User: The target is bacterial small ribosomal subunit protein bS6.

Target sequence: MNKYEAMFIVNPDLPEEERKALFGQINDAVIKNKGAVSQSAVWSEKRKLIFAIKKHQEGVFYLINFNLDPEAITELGRIYKLNENILRVLMLKVK

Starting nanobody, numbered sequentially along the chain: QVQLQESGGGLVQAGGSLRLSCTTSGFADSRTAYSWFRQAPGEEREFVGAILGSSEPIDYADSVKGRFTISRDNAKNTFYLQMNSLKTEDTAVYYCAKGDFRNLYLGEGGYDYWGQGTQVTVSS

The predicted pose of the binder on its target:
Amino acid sequence: MNKYEAMFIVNPDLPEEERKALFGQINDAVIKNKGAVSQSAVWSEKRKLIFAIKKHQEGVFYLINFNLDPEAITELGRIYKLNENILRVLMLKVK
Amino acid sequence: QVQLQESGGGLVQAGGSLRLSCTTSGFADSRTAYSWFRQAPGEEREFVGAILGSSEPIDYADSVKGRFTISRDNAKNTFYLQMNSLKTEDTAVYYCAKGDFRNLYLGEGGYDYWGQGTQVTVSS
């Protein structure tokens, strides 16, 4: 298993309960791929983006740290890309 | 102190190519993002693209996708902007910048260090 960090930019217009459900879906995708989330937090509340992403000028930033087998990273990325409320995801292998 | 230095700017005809270099003087951990920005006269600084310290992922502004490529040479502490199919609207001062990857999509304030800029002029 490798250690990863991922920053998610999510739809800023979600009601609070839908936003919490989205964070749950993000974490559950890791768990369904036999990983484990070690930390999760809102990195920044609604912030202005340097350019519009999917027509949104702002985004909410959600950060997770997780462990996952490297062969599952591609599938995890595919799952996140299909979610319209995830505007961007950046995944970084932590040394 | 100079942490970033751009080079490779110049005059080029539309349709041409140019390669910019950004030499770093510091060493970055895996969380550092290295980005290219540009600023045309009278306009705000525009994001062009970024590369992470660990080399993945790379992101680009829509206006340059398919024409510009960012790469990195870790042995030389240098990252590059390869610009192909240049257009007159690509004329700008090009800056390299570095900051934490968590701030990649934030405005200018998300970046800790900036180069002094290199002029690119695309003539018709």

Model: Every structure and binding outcome here comes from prediction, and nothing is measured.

User: What does P57→V do in the binder's CDR2?

Model: Predicted affinity is about the same. P57 has no steady contact with the target, and valine only grazes target L90. The starting design remains the template, the best design so far, on which each swap is made and judged.

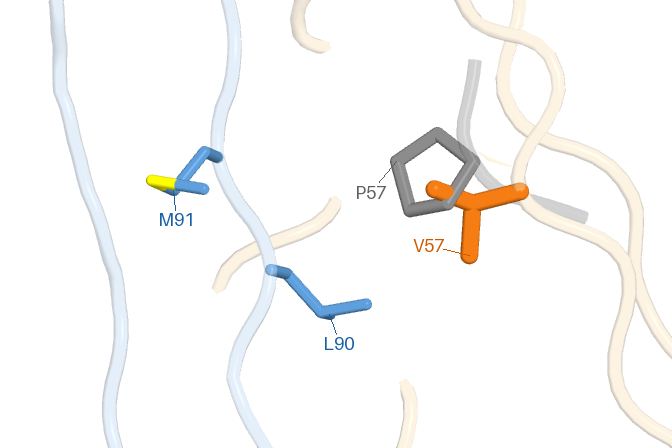
P57→V near target L90 and M91, with the old side chain gray, the new one orange and target residues blue. In every panel, a dashed line is a polar contact in that particular model; the description keeps to bonds found in a majority of the models.

User: What about R31→Y in CDR1?

Model: This mutant is a comparable predicted binder, so the template stays. R31 forms a salt bridge with target E5 and rests against target L92. Tyrosine gives up the charge pair but packs against both residues.

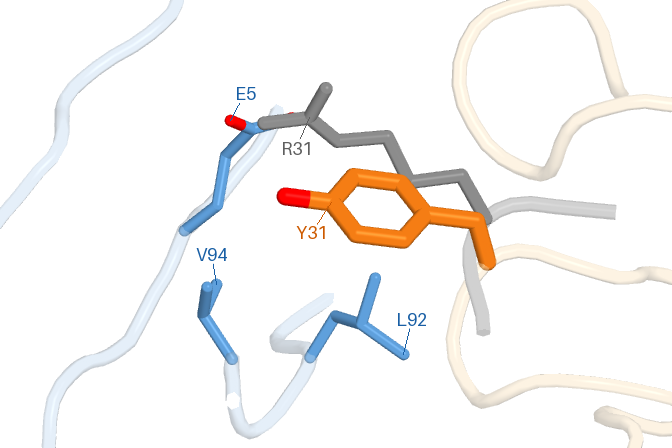
R31→Y with target E5, L92 and V94.

User: And R31→V?

Model: Again, predicted affinity hardly moves, and R31 is retained. The short valine only brushes target E5 and L92, and binder L104 loses its contact with target L90. The arginine's salt bridge therefore seems dispensable in this template.

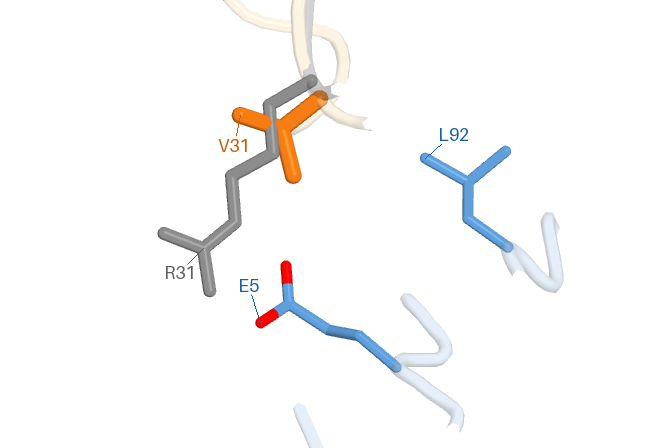
R31→V with target E5 and L92.

User: How does P57→L compare?

Model: It is level with the template in predicted affinity. Leucine reaches farther than proline and settles against target L90, but this added hydrophobic contact brings no evident benefit. P57 stays.

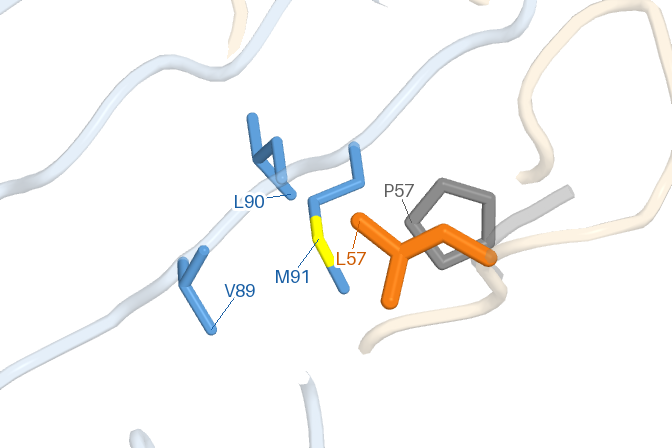
P57→L with target V89, L90 and M91.

User: What happens with Y105→E in CDR3?

Model: The mutant is a poorer predicted binder and is set aside. Y105 lies against target I9, F51, I53, R88 and L90, and its backbone hydrogen-bonds to that of target I50. The glutamate mutant cannot be placed reliably, so its contacts are unknown. A negative charge probably makes a poor substitute for a ring in such largely nonpolar surroundings.

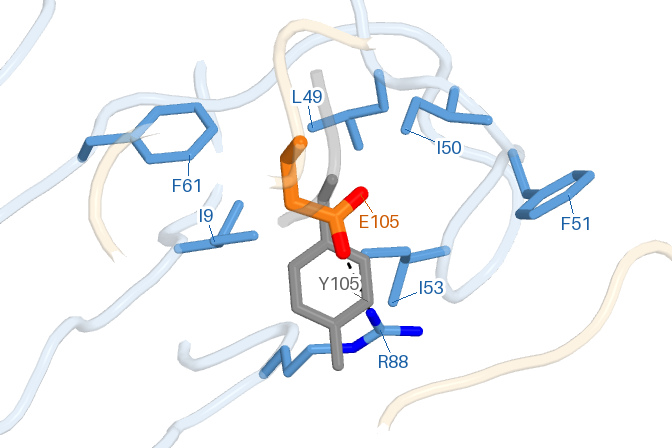
Y105→E with target I9, I50, F51, I53 and R88.

User: What about R31→T + L104→R, in CDR1 and CDR3?

Model: Predicted affinity is much lower, and neither swap is kept. In the template, R31 contacts target E5 and L92, while L104 leans on target L90. The mutant has no dependable binding arrangement. Putting a charge beside a target leucine could be costly, but that effect cannot be separated from the threonine's.

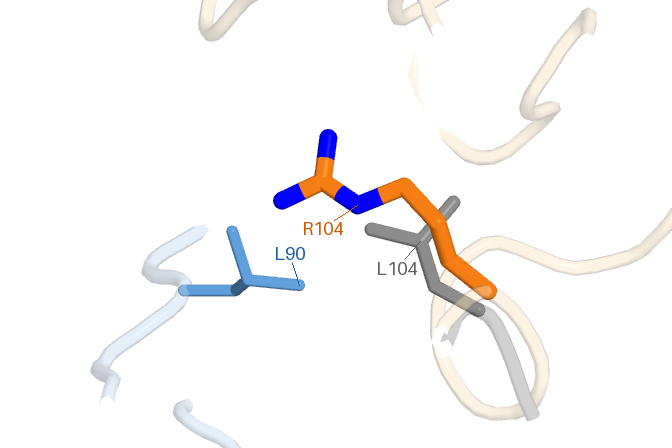
L104→R with target L90.

User: And F101→L + L104→F, both in CDR3?

Model: Together they give a poorer predicted binder, so the template stands. F101 covers target E5, M7, L90 and L92, whereas leucine reaches only the last two. Phenylalanine at 104 contacts target I50 instead of L90, and binder D59 picks up target F51. Reduced coverage at 101 is a plausible cause, though either swap could contribute.

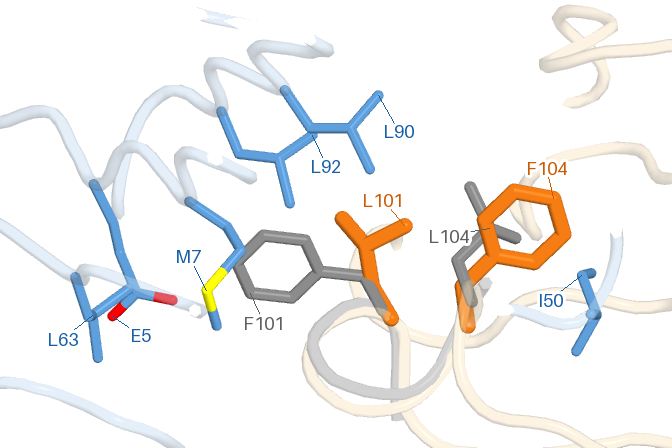
F101→L + L104→F with target E5, M7, I50, L90 and L92.

User: How does Y105→Q fare?

Model: Predicted affinity is lower, and tyrosine stays. The modelled complex is too uncertain to say what replaces the ring's contacts around target I9, F51 and I53. Glutamine is neutral, so charge alone is unlikely to explain the losses here. Like glutamate, it lacks a broad aromatic face.

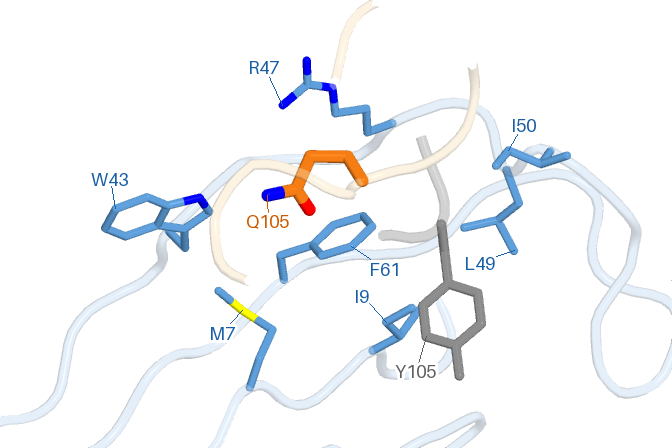
Y105→Q with target I9, L49, I50 and F61.

User: What does R31→K + Y105→I give?

Model: A far poorer predicted binder, which is not carried forward. Lysine preserves the positive charge that pairs with target E5, and isoleucine offers a nonpolar surface in place of the ring. Even so, no trustworthy placement on the target emerges. This pair alone cannot show which swap is responsible.

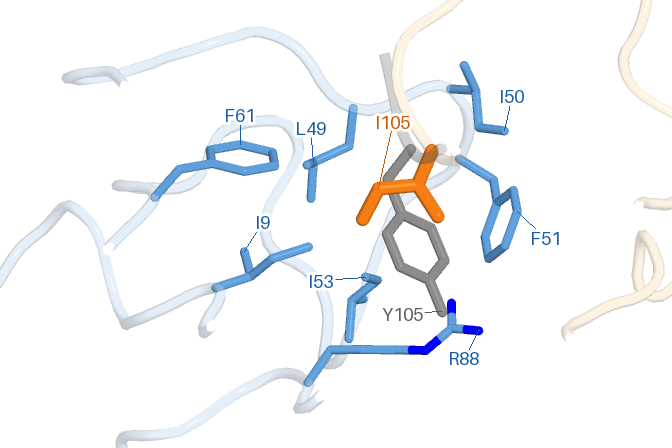
Y105→I from the double mutant, with target I9, F51, I53, F61 and R88.

User: And Y105→I by itself?

Model: Predicted affinity is again much lower, so this swap is enough for a large loss without the lysine. Its contacts cannot be assigned with confidence. Hydrophobicity alone appears insufficient: a short, branched side chain probably cannot span target I9, F51, I53 and L90 as tyrosine does. The template keeps Y105.

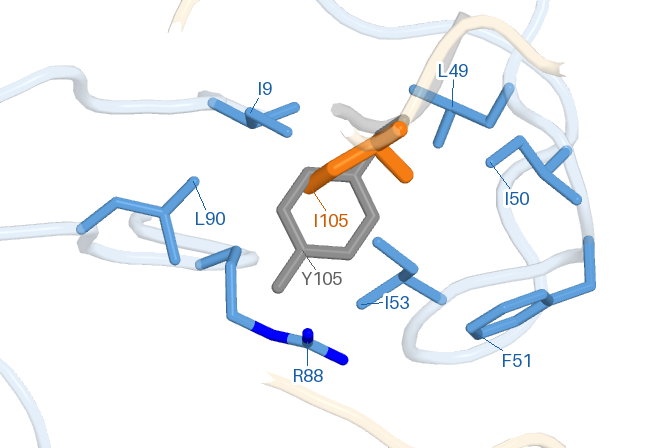
Y105→I with target I9, F51, I53, R88 and L90.

User: What about F101→Y in CDR3?

Model: This mutant is a better predicted binder. The ring still packs against target E5, M7, L90 and L92, and the residue now also hydrogen-bonds to E5. Tyrosine seems well suited to a hydrophobic patch with a carboxylate at its edge, since it adds a hydroxyl without giving up the ring. The mutant becomes the template.

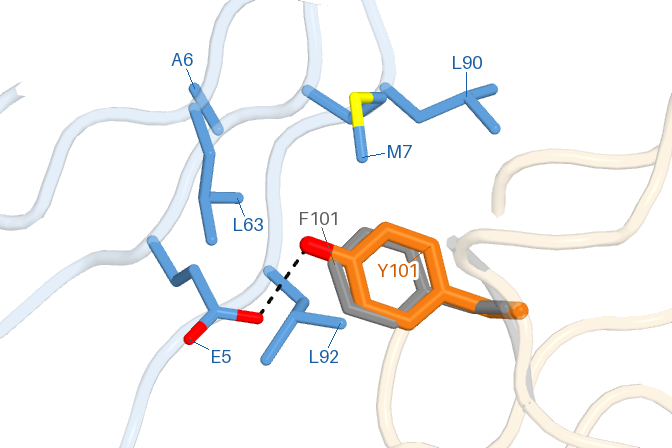
F101→Y with target E5, M7, L90 and L92.

User: What happens with S30→V + G109→E, in CDR1 and CDR3?

Model: Predicted affinity is higher, and both swaps join the template. S30 only skims target L92 and K93, whereas valine packs against L92. G109 has no steady partner, but glutamate forms a salt bridge with target R47. Binder I58 also gains contact with target L90, and binder Y105 with target F61. Both the nonpolar packing and the charge pair could help, and neither swap can be credited alone.

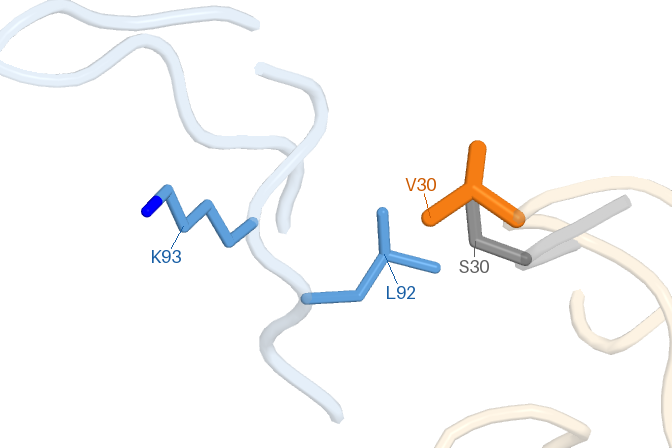
S30→V with target L92 and K93.

User: How does Y101→L do on this template?

Model: It makes a much poorer predicted binder and is dropped. Leucine keeps contact with target L90 and L92 but loses both the hydrogen bond and the packing with target E5. Binder I58 also comes away from L90. Covering the two target leucines is apparently only part of this position's job.

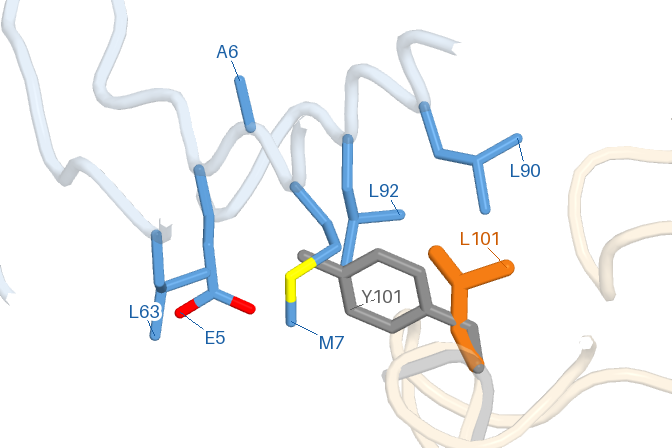
Y101→L with target E5, M7, L90 and L92.

User: And Y101→M?

Model: Predicted affinity is lower, so Y101 stays. Methionine likewise holds target L90 and L92 while losing E5, and binder R31 gains contact with L92. Its flexible chain may adapt to the patch better than leucine's, but it supplies neither a ring nor a hydroxyl.

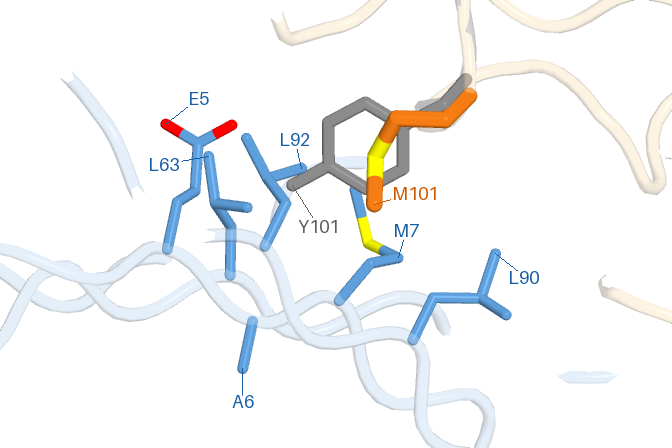
Y101→M with target E5, M7, L90 and L92.

User: What does R31→H do in CDR1?

Model: The result is a poorer predicted binder, and arginine is kept. The salt bridge to target E5 becomes a hydrogen bond from a shorter, mostly neutral side chain. Yet tyrosine and valine also lose that bridge, with no clear cost in the starting design. The difference may lie in histidine itself or in the changed template, and the contacts do not settle which.

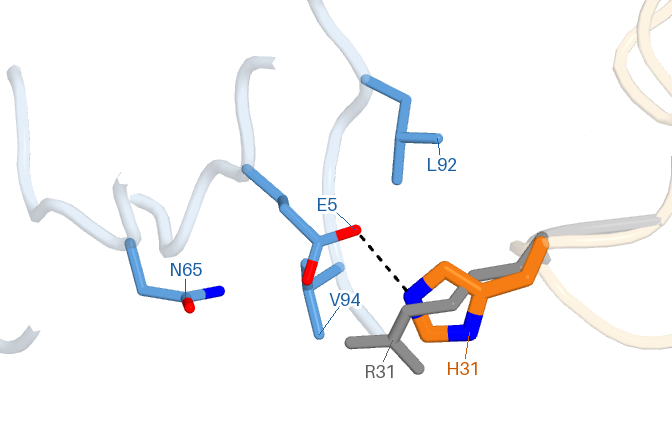
R31→H with target E5, N65, L92 and V94.

User: What about L104→V in CDR3?

Model: Predicted affinity is higher, making this the new template. Both leucine and valine only graze target I50 in this background, so their own contacts do not explain the gain. Elsewhere, binder Y105 gains a hydrogen bond to target R88, while binder V30 loses its packing against target L92. The smaller, beta-branched residue may help indirectly by changing how CDR3 sits.

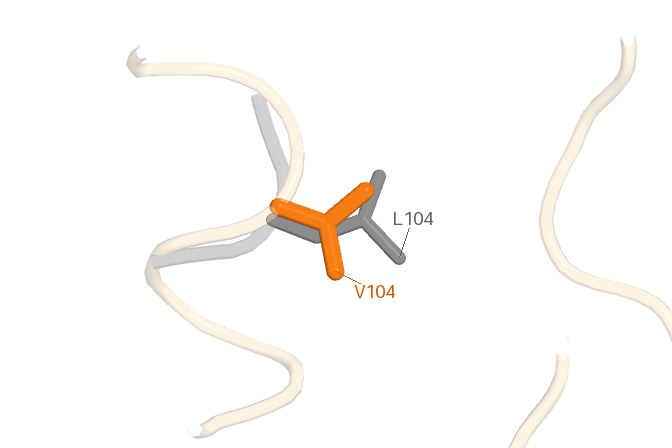
L104→V, with no target residue near enough to be drawn.

User: And L106→I, in the same loop?

Model: Predicted affinity is essentially unchanged. Both isomers lie against target R47 and F61, suggesting that this spot tolerates either branching pattern. Binder V30 regains contact with target L92 without a clear benefit, and the template keeps L106.

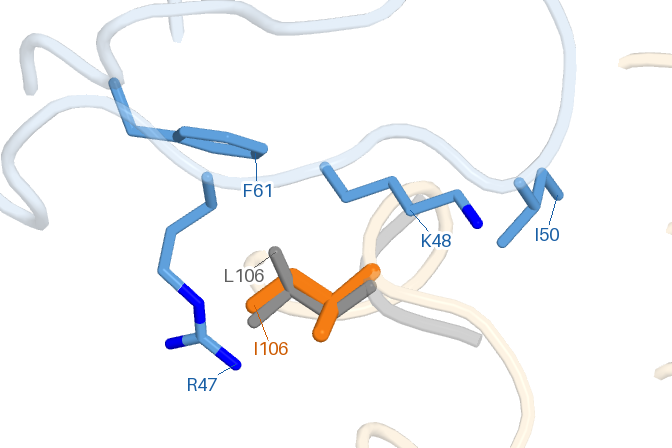
L106→I with target R47, K48, I50 and F61.

User: What does Y105→E do on the current template?

Model: It gives a far poorer predicted binder and is not kept. Glutamate retains packing with target I9 and F61 and the backbone hydrogen bond to I50, and it forms a salt bridge with R88. However, tyrosine's packing against target F51, I53, R88 and L90 is gone. Binder N103 also loses its hydrogen bond to target W43, binder L106 its contact with F61, and binder E109 its salt bridge with target R47. The new charge pair seems unable to make up for losses across the loop.

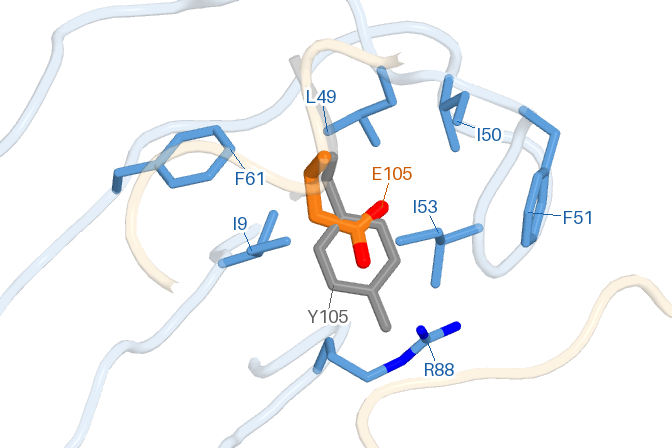
Y105→E with target I9, I50, F51, I53, F61 and R88.

User: Which design is best overall?

Model: The template carrying S30→V + F101→Y + L104→V + G109→E, whose predicted affinity is much higher than that of the starting design. Its interface is modelled with confidence.

Final sequence: QVQLQESGGGLVQAGGSLRLSCTTSGFADVRTAYSWFRQAPGEEREFVGAILGSSEPIDYADSVKGRFTISRDNAKNTFYLQMNSLKTEDTAVYYCAKGDYRNVYLGEEGYDYWGQGTQVTVSS

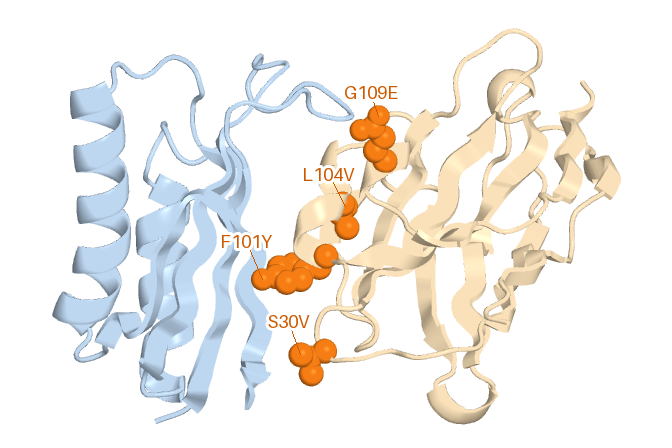
The whole final complex, with the target pale blue, the binder pale orange and side chains that differ from the start as orange spheres.

User: What does this target want from a binder?

Model: The predictions favor an interface built around two CDR3 tyrosines. Binder Y105 spreads over target I9, F51, I53, F61 and L90, with hydrogen bonds to R88 and the backbone of I50. Binder Y101 covers M7, L90 and L92 on the target's strands and hydrogen-bonds to E5. Both sites appear to suit a broad ring with a polar tip.

Around them, the favored design pairs opposite charges: binder R31 and R102 with target E5, binder D59 with target R88, and binder E109 with target R47. The benefit of E109 is seen only together with binder V30. R102 also packs against target M7, W43 and L63, and binder framework residue F47 covers target I50 and F51, though no swap tests F47, D59 or R102. Valine is preferred over leucine at binder position 104, leucine and isoleucine serve about equally at 106, and larger nonpolar side chains at 57 add little.

The predictions argue against glutamate, glutamine or isoleucine at 105, leucine or methionine at 101, and histidine at 31. Arginine and phenylalanine at 104 also call for caution, although each appears only alongside another swap.